Recognition of an AA1-like domain-containing protein by a minibinder

A tryptophan on a loop, just ahead of a valine-rich strand, is the landmark of this site on an AA1-like domain-containing protein from Hypoxylaceae. A 65-residue minibinder lays its first strand along that strand and brings a helix against the tryptophan. All structures and changes in binding described here are computed rather than measured.

Target: MKLSIAALAAAFTGAAADFWLLYLHRDSSTGWVVVSHSGGAFTNDPDLKCDRDAKGHSIYEDAGDVSGSQPGMRTVPGIFVGAPLYRDPLDVVEFNTLDNAPGHHTIYKDRDYAMVNVDGYKSGQCYLNRSYTYSLDCDVAETHVRLSGSSMFFCESDIDVANFDFFINEDI

Starting binder: MLIIYRIRRLSDDTREFLVIAKNGRSTYYKVSKESIDSMPRKKDDFTDEEIEIVKEVIREIFEKR

A model of the two together, with the target as the first chain:
């Protein structure tokens, strides 16, 4: 069954699927063991909260190659893992979320942060926006999660809102 | 705390990790699925318990993708 009444209204407007691209660092600890994971994350609501976002956000990890069936986020210049804040404007941000929206696109600084798909056509328009910073400290069952980072971009796109599921690829 | 940082995925088969043992020493690993069981335990960096936990966590990371 379709669960959203609002989705019908969005379908008729042709509304762009606005989204935020964040750079997140998640520390998940159980007992005395911590697993740390950093990368790109996508959301339509950048006001992250423990009960919604601590466990569930997919993080598309830093990668050297995101072509084909390789998910992740590739940046130029590269980002070092462990840096809590993304510091400098990136020249290139390429991400591949596979079958989940937004999919495989690249944001180019030298094209005024236009976002393009793999065929080279413009698929959205992004705006550098670092106004959100994160330092969440959350308990999720037996796991303690610290979520830190910042927003990178706000993007306008033609991607269908119904294809966004920001919580599909649960990580530890 | 034993800390396992997932640094980067280099390919479908190869990943980079930084591991900080409970004694504070850090060790970099470049690991494939086939090299997990042979990850070196440096003399004073890890207890037996620590390295086995590291291997188990890394196996789980490879299995999820």
């Amino acid at each position: 069954m379709k669960l959203s009444i609002a989705a019908l209204a969005a379908a008729f407007t042709g509304a762009a699927a606005d989204f935020w691209l964040l750079y997140l660092h998640r520390d998940s600890s159980t007992g005395w063991v911590v697993v740390s994971h950093s990368g790109g994350a996508f959301t339509n609501d950048p006001d992250l909260k423990c009960d919604r976002d601590a466990k569930g956000h997919s993080i598309y990890e830093d990668a050297g190659d995101v072509s084909g069936s390789q998910p992740g986020m590739r940046t130029v210049p590269g980002i070092f893992v462990g840096a809590p804040l993304y510091r400098d404007p990136l020249d290139v941000v390429e991400f591949n979320t596979l079958d989940n929206a937004p999919g495989h696109h690249t944001i180019y600084k030298d094209r005024d942060y236009a976002m393009v798909n793999v065929d080279g056509y413009k698929s959205g328009q992004c705006y550098l926006n670092r106004s959100y910073t994160y330092s969440l400290d959350c308990d999720v069952a037996e796991t303690h999660v610290r979520l830190s980072g910042s927003s990178m971009f706000f993007c306008e796109s033609d991607i269908d809102v119904a294809n966004f599921d920001f919580f599909i690829n649960e990580d530890i | 705390m034993l800390i396992i940082y997932r640094i980067r995925r280099l390919s479908d088969d190869t990943r980079e990790f930084l591991v900080i043992a409970k004694n504070g020493r850090s060790t970099y690993y470049k690991v494939s699925k086939e090299s997990i069981d042979s990850m070196p335990r440096k003399k004073d960096d890890f207890t037996d318990e620590e390295i086995e936990i590291v291997k188990e966590v890394i196996r789980e990371i490879f299995e999820k993708r």

The tryptophan is target W32. Residues belong to the binder unless marked as the target's. Each step makes substitutions in the parent sequence, the best design up to that point.

Step 1. For the R8Q/V57F variant, the predicted strength of binding shrinks sharply. In the parent, R8 on the first strand rests against target D62 and A63, while V57 on the helix grazes target V35. The variant cannot be placed reliably. Lost charge or a crowding phenylalanine could be responsible, and neither substitution is kept.

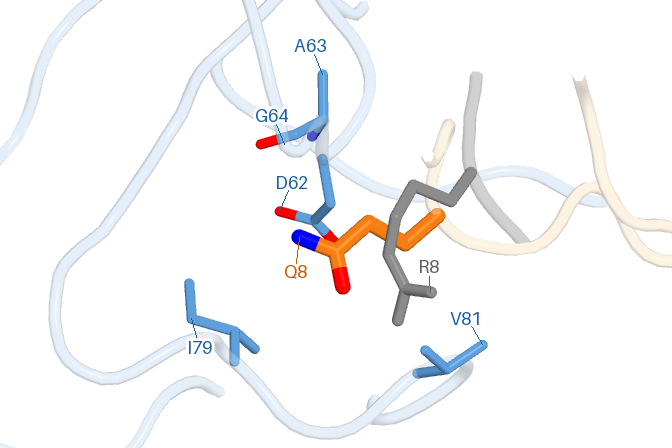
R8Q near target D62, A63 and G64, with the old side chain gray, the new one orange and target residues blue. Here and below, any dashes link polar atoms that lie close in one sampled model; some don't hold up in repeat predictions, and the text doesn't count them.

Step 2. The predicted effect of R6M/R8M/K22Q on binding is unfavorable. M6 keeps its backbone hydrogen bond to target S36 but loses arginine's hydrogen bond to target H37 and salt bridge to target E61. M8 leaves target D62, while loop residue Q22 still meets target W32. Methionine, lacking polar groups for these bonds, seems a poor partner for this acidic patch.

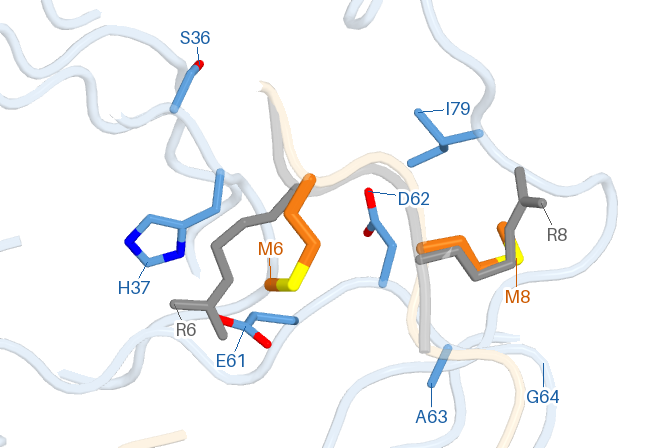
R6M and R8M beside target H37, E61 and D62.

Step 3. The modelled I7L/R9Q/S35D variant may well bind less tightly than the parent sequence. R9, on the first strand, hydrogen-bonds to target D62, G64, Q70 and P71, whereas Q9 only brushes target Q70. L7 preserves the contact with target V81, and position 35 has no lasting contact, so position 9 is the likeliest cause.

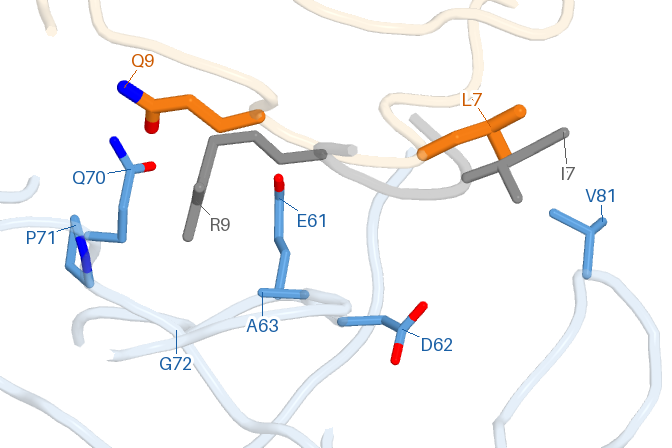
R9Q and I7L with target D62, Q70, P71 and V81.

Step 4. If the binder undergoes E49D/R65F, its complex is expected to form less readily. The shorter D49 on the helix no longer reaches target W32. At the C terminus, F65 trades a glancing contact with target P71 for packing against target I172, which I61 also joins. The added hydrophobic contact apparently does not compensate.

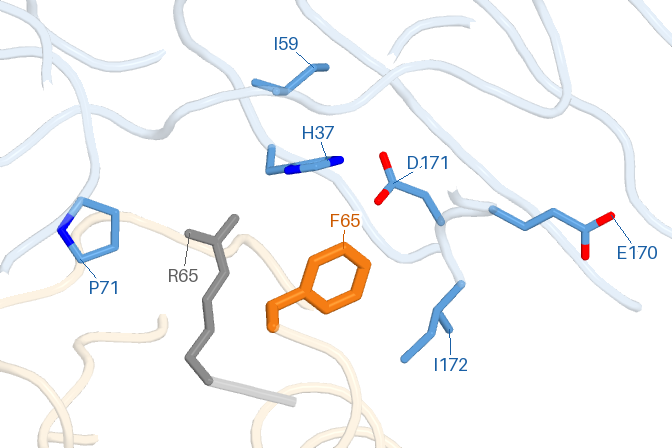
R65F near target H37, P71 and I172.

Step 5. With K22M/I53A, predicted affinity is roughly retained, and the parent sequence stays. Both new side chains still touch target W32, although the small A53 on the helix loses target V33, and R6 loses its hydrogen bond to target H37. The packing around the tryptophan seems to allow some latitude.

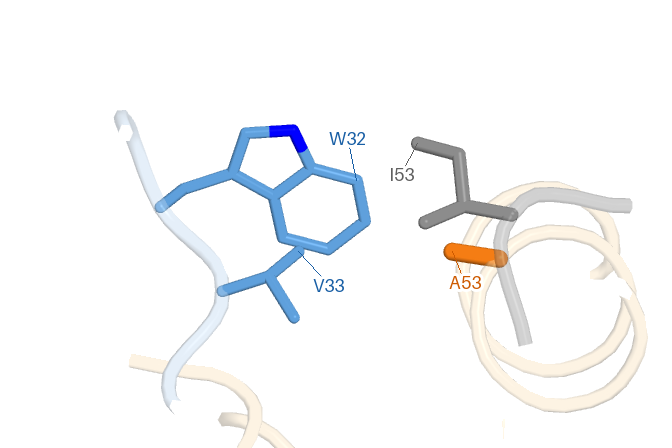
I53A beside target W32 and V33.

Step 6. For the R6Y/D12N variant, the predicted strength of binding grows, and both substitutions enter the parent sequence. Y6 lies against target H37 and E61 and hydrogen-bonds to the latter, while that glutamate's salt bridges to R6 and R15 disappear. Loop residue N12 packs against target Q70 and gains a backbone hydrogen bond to it, where D12 hardly made contact. Tyrosine's polar-tipped ring and the removal of a negative charge near an acidic surface may each contribute.

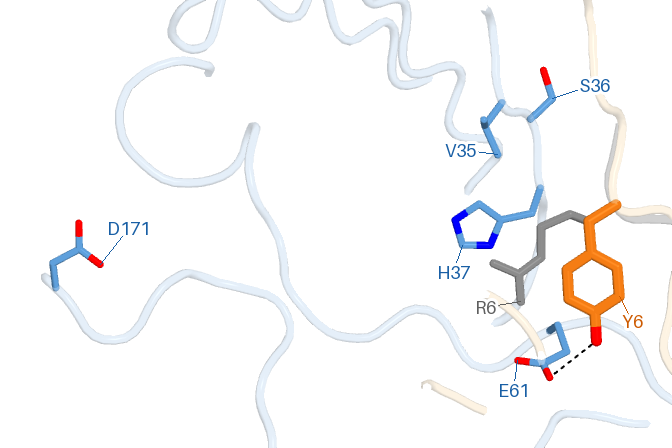
R6Y with target S36, H37 and E61.

Step 7. The computed effect of I3Q/R9P/I53L is strongly unfavorable, and no dependable complex emerges. In the parent, I3 touches target V34, I53 touches target W32 and V33, and R9 now forms a salt bridge with target E61. Proline lacks both the charge and the backbone NH of arginine, making it a plausible cause, though not an isolated one.

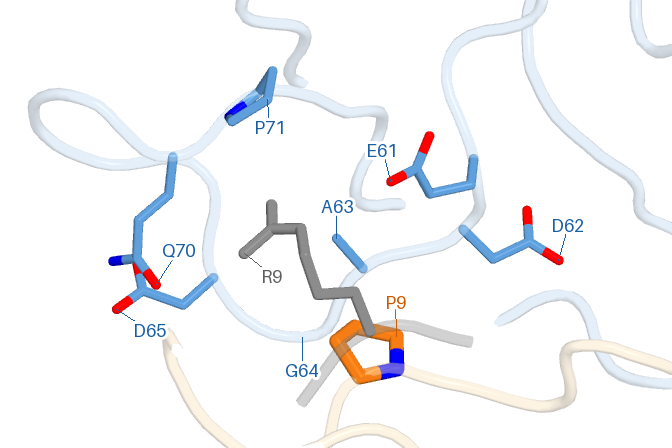
R9P laid onto the parent's pose, near target E61, D62 and G64.

Step 8. The modelled I4N/R9K/K22L variant may well bind far less tightly than the parent sequence. Its position on the target is uncertain. I4 normally pairs through its backbone with target V34 and S36, and K22 touches target W32. Asparagine favors strands less than isoleucine does, and lysine cannot reproduce the hydrogen-bonding pattern of R9, so either might matter.

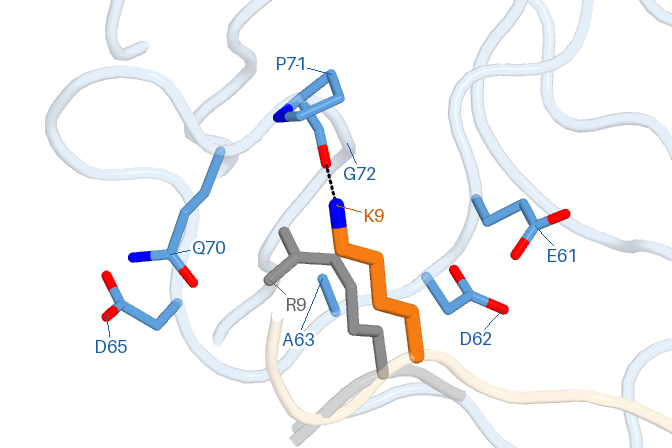
R9K near target E61, D62, Q70 and P71.

Step 9. If the binder undergoes E49D/I53V, its complex is predicted to form about as readily, and the parent is unchanged. V53 keeps isoleucine's contacts with target W32 and V33, while D49 draws back from target W32. That contact appears dispensable here, which suggests that R65F had a part in the loss at step 4.

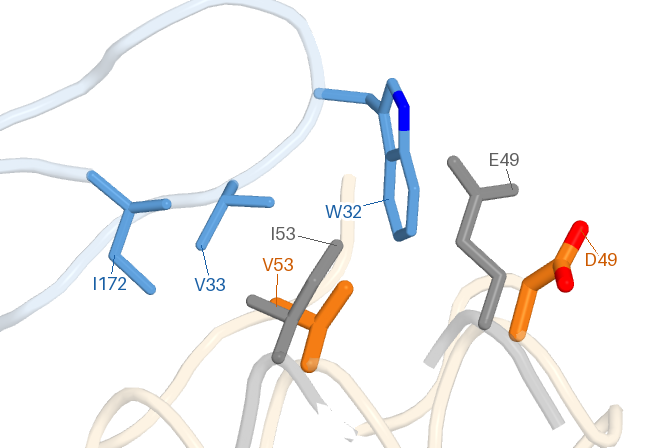
I53V and E49D beside target W32 and V33.

Step 10. With R8K/S32F, predicted affinity is greatly diminished. R8 packs against target D62, but K8 only skims target E61, D62 and G64, and N12 loses its hydrogen bond to target Q70. Binder loop position 32 has no lasting contact before or after. These modest shifts do not explain so large a loss.

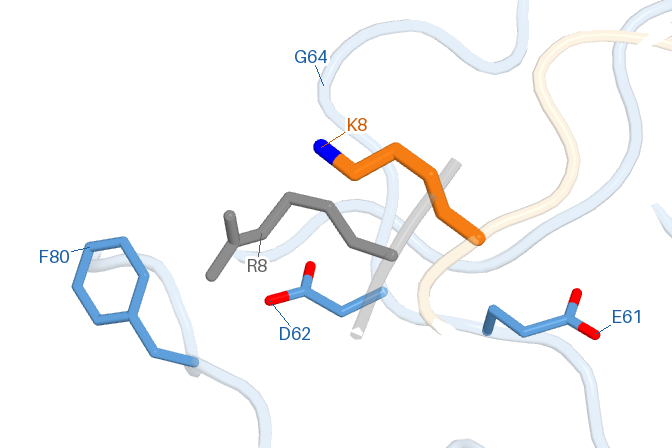
R8K near target E61, D62 and G64.

Step 11. For the M1T/R9T/R65M variant, the computed strength of binding shrinks severely, with no trustworthy placement. In the parent, M1 covers target W32 and V34, and both R9 and R65 form salt bridges with target E61. Removing both of that glutamate's charged partners is probably costly, and the smaller T1 may add to the loss.

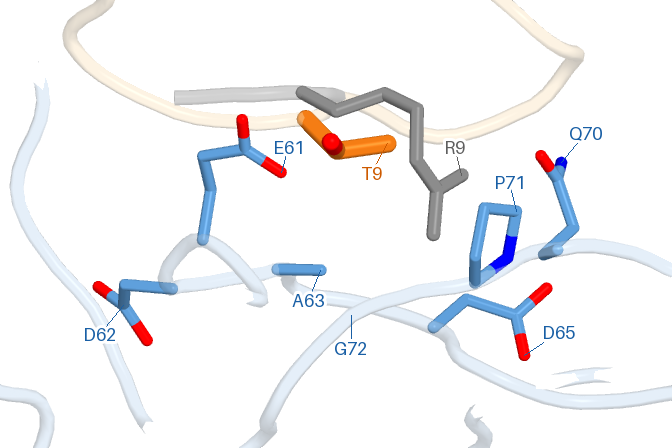
R9T with target E61, D62 and Q70.

Step 12. The predicted effect of R9Y/N12S is highly unfavorable. Y9 still lies against target Q70 and P71 but loses the salt bridge to target E61 and the hydrogen bonds to target D62, G64 and P71. S12 releases target Q70. A new salt bridge from R8 to target D62 does not rescue the variant, and packing alone seems insufficient at position 9.

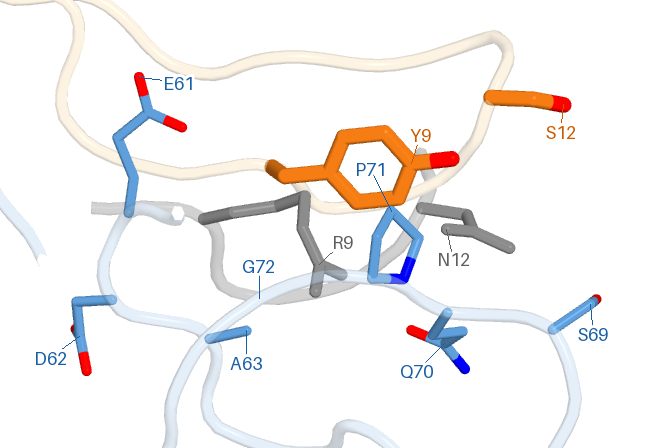
R9Y and N12S near target E61, Q70 and P71.

Step 13. The modelled I4L/R9H variant may well bind much less tightly than the parent sequence, and it settles into no convincing arrangement. Leucine removes the strand-favoring β-branch opposite target V34 and S36. Histidine, shorter than arginine and mostly neutral, is unlikely to replace the salt bridge to target E61.

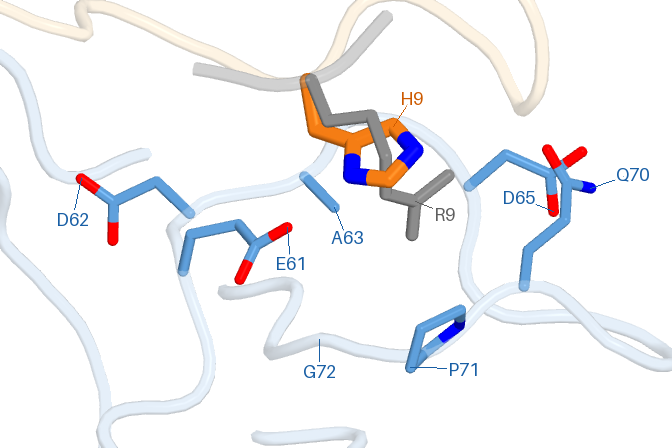
R9H laid onto the parent's pose, beside target E61, D62 and P71.

Step 14. If the binder undergoes I4V/R9E/N12D, its complex is expected to form far less readily, and the new contacts cannot be assigned. Valine is a mild change in the paired strand, and D12, near target Q70, restores the starting residue. Suspicion falls mainly on E9, which would face like charges at target E61 and D62.

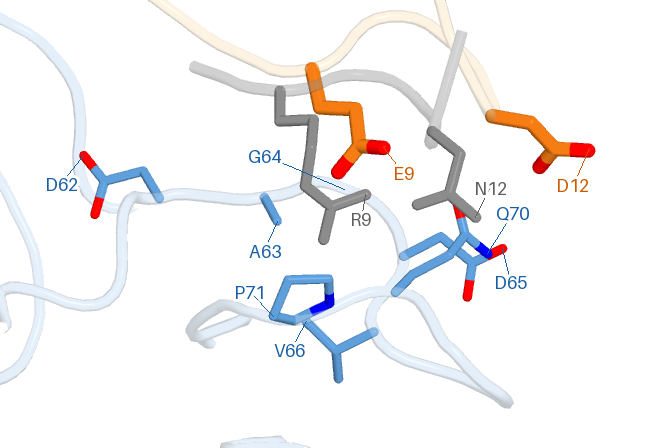
R9E and N12D laid onto the parent's pose, near target D62, D65 and Q70.

Step 15. With Y5E/I7L/I53V, predicted affinity is improved, and all three substitutions join the parent sequence. On the first strand, E5 meets target S36 as tyrosine did, while L7 leaves target V81 and just reaches target D62. V53 retains target W32 and V33, and N12 loses its hydrogen bond to target Q70. These changes do not account for the gain, and no single substitution can be credited.

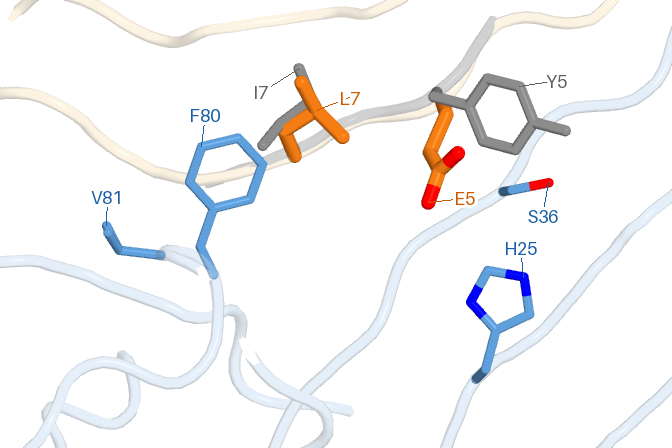
Y5E and I7L with target H25, S36 and V81.

Step 16. For the Y6K/E49K variant, the predicted strength of binding shrinks. K6 hydrogen-bonds to target H37 and forms a salt bridge with target E61, and K49 still touches target W32. However, R65 loses target H37, V57 loses target V35, and E5 comes near the like charge of target D27. Together with step 6, this suggests that tyrosine suits position 6 better than a flexible cation does.

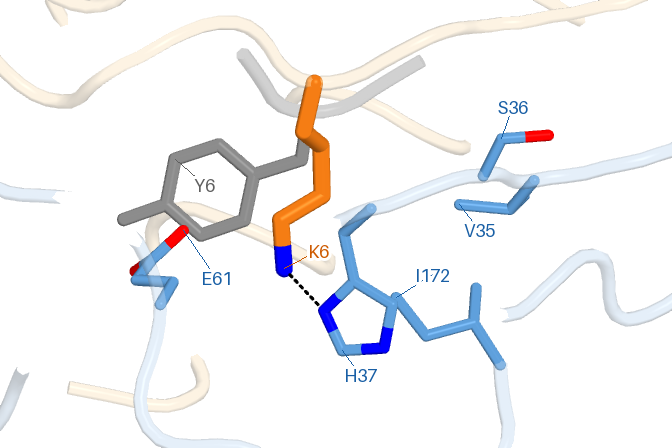
Y6K beside target V35, H37 and E61.

Step 17. The computed effect of R8K/K30V/R59K is essentially null, so the parent stays. K8 keeps target D62 and adds target A63. Position 30 on the third strand and position 59 on the helix have no persistent target contact. Lysine is thus tolerated at position 8 here, and the loss in step 10 may reflect S32F or the different parent.

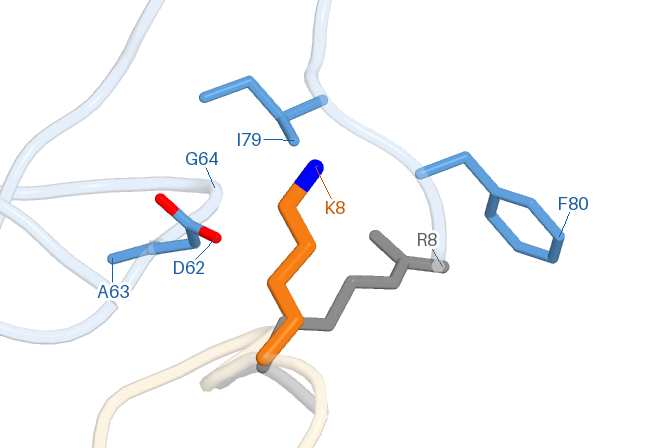
R8K with target D62, A63 and G64.

Step 18. The modelled E49M/E50F/R65K variant may well bind far less tightly than the parent sequence. R65 by now hydrogen-bonds to target H37 and the backbone of target I59, and forms salt bridges with target E61 and E170. K65 keeps none of these, suggesting that charge alone cannot replace the guanidinium group. The helix substitutions may also contribute: F50 still touches target W32, but M49 and K22 lose it, and V53 loses target V33.

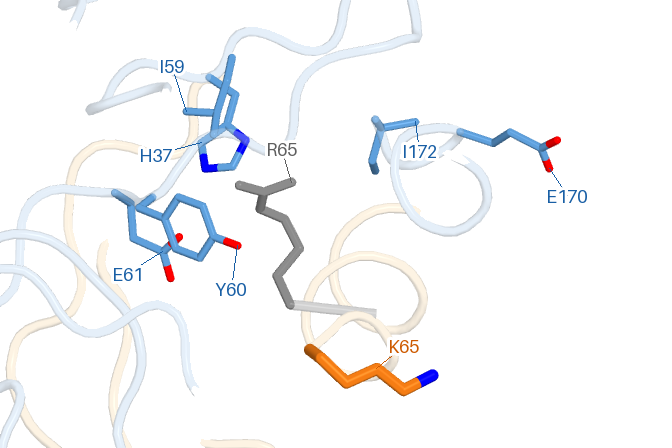
R65K near target H37, I59, E61 and E170.

The best design overall comes from step 15 and carries Y5E, R6Y, I7L, D12N and I53V. It is predicted to bind better than the starting binder, and its interface is modelled with confidence.

Final binder: MLIIEYLRRLSNDTREFLVIAKNGRSTYYKVSKESIDSMPRKKDDFTDEEIEVVKEVIREIFEKR

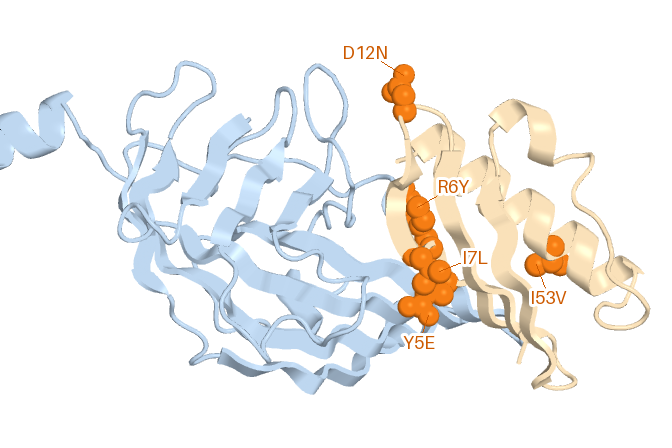
The final complex, with the target pale blue, the binder pale orange and side chains that differ from the start as orange spheres.

The predictions favor a binder whose first strand pairs with target W32, V34 and S36 through the backbone of positions 2, 4 and 6. Around target E61, they favor tyrosine at position 6 and arginine at positions 9 and 65. Every variant replacing R9 or R65 fares worse, even with lysine, although each also carries other substitutions. Position 8 accepts arginine and, in at least one setting, lysine.

Along target W32 to V35, the favored design places aliphatic side chains at positions 1, 2, 3, 53 and 57, with some freedom of size at 53 and of identity at nearby 22 and 49. The predictions argue against stripping positive charge from positions 8 and 9 and, more tentatively, against poor strand formers in the pairing segment or bulky aromatics at positions 32, 50 and 57.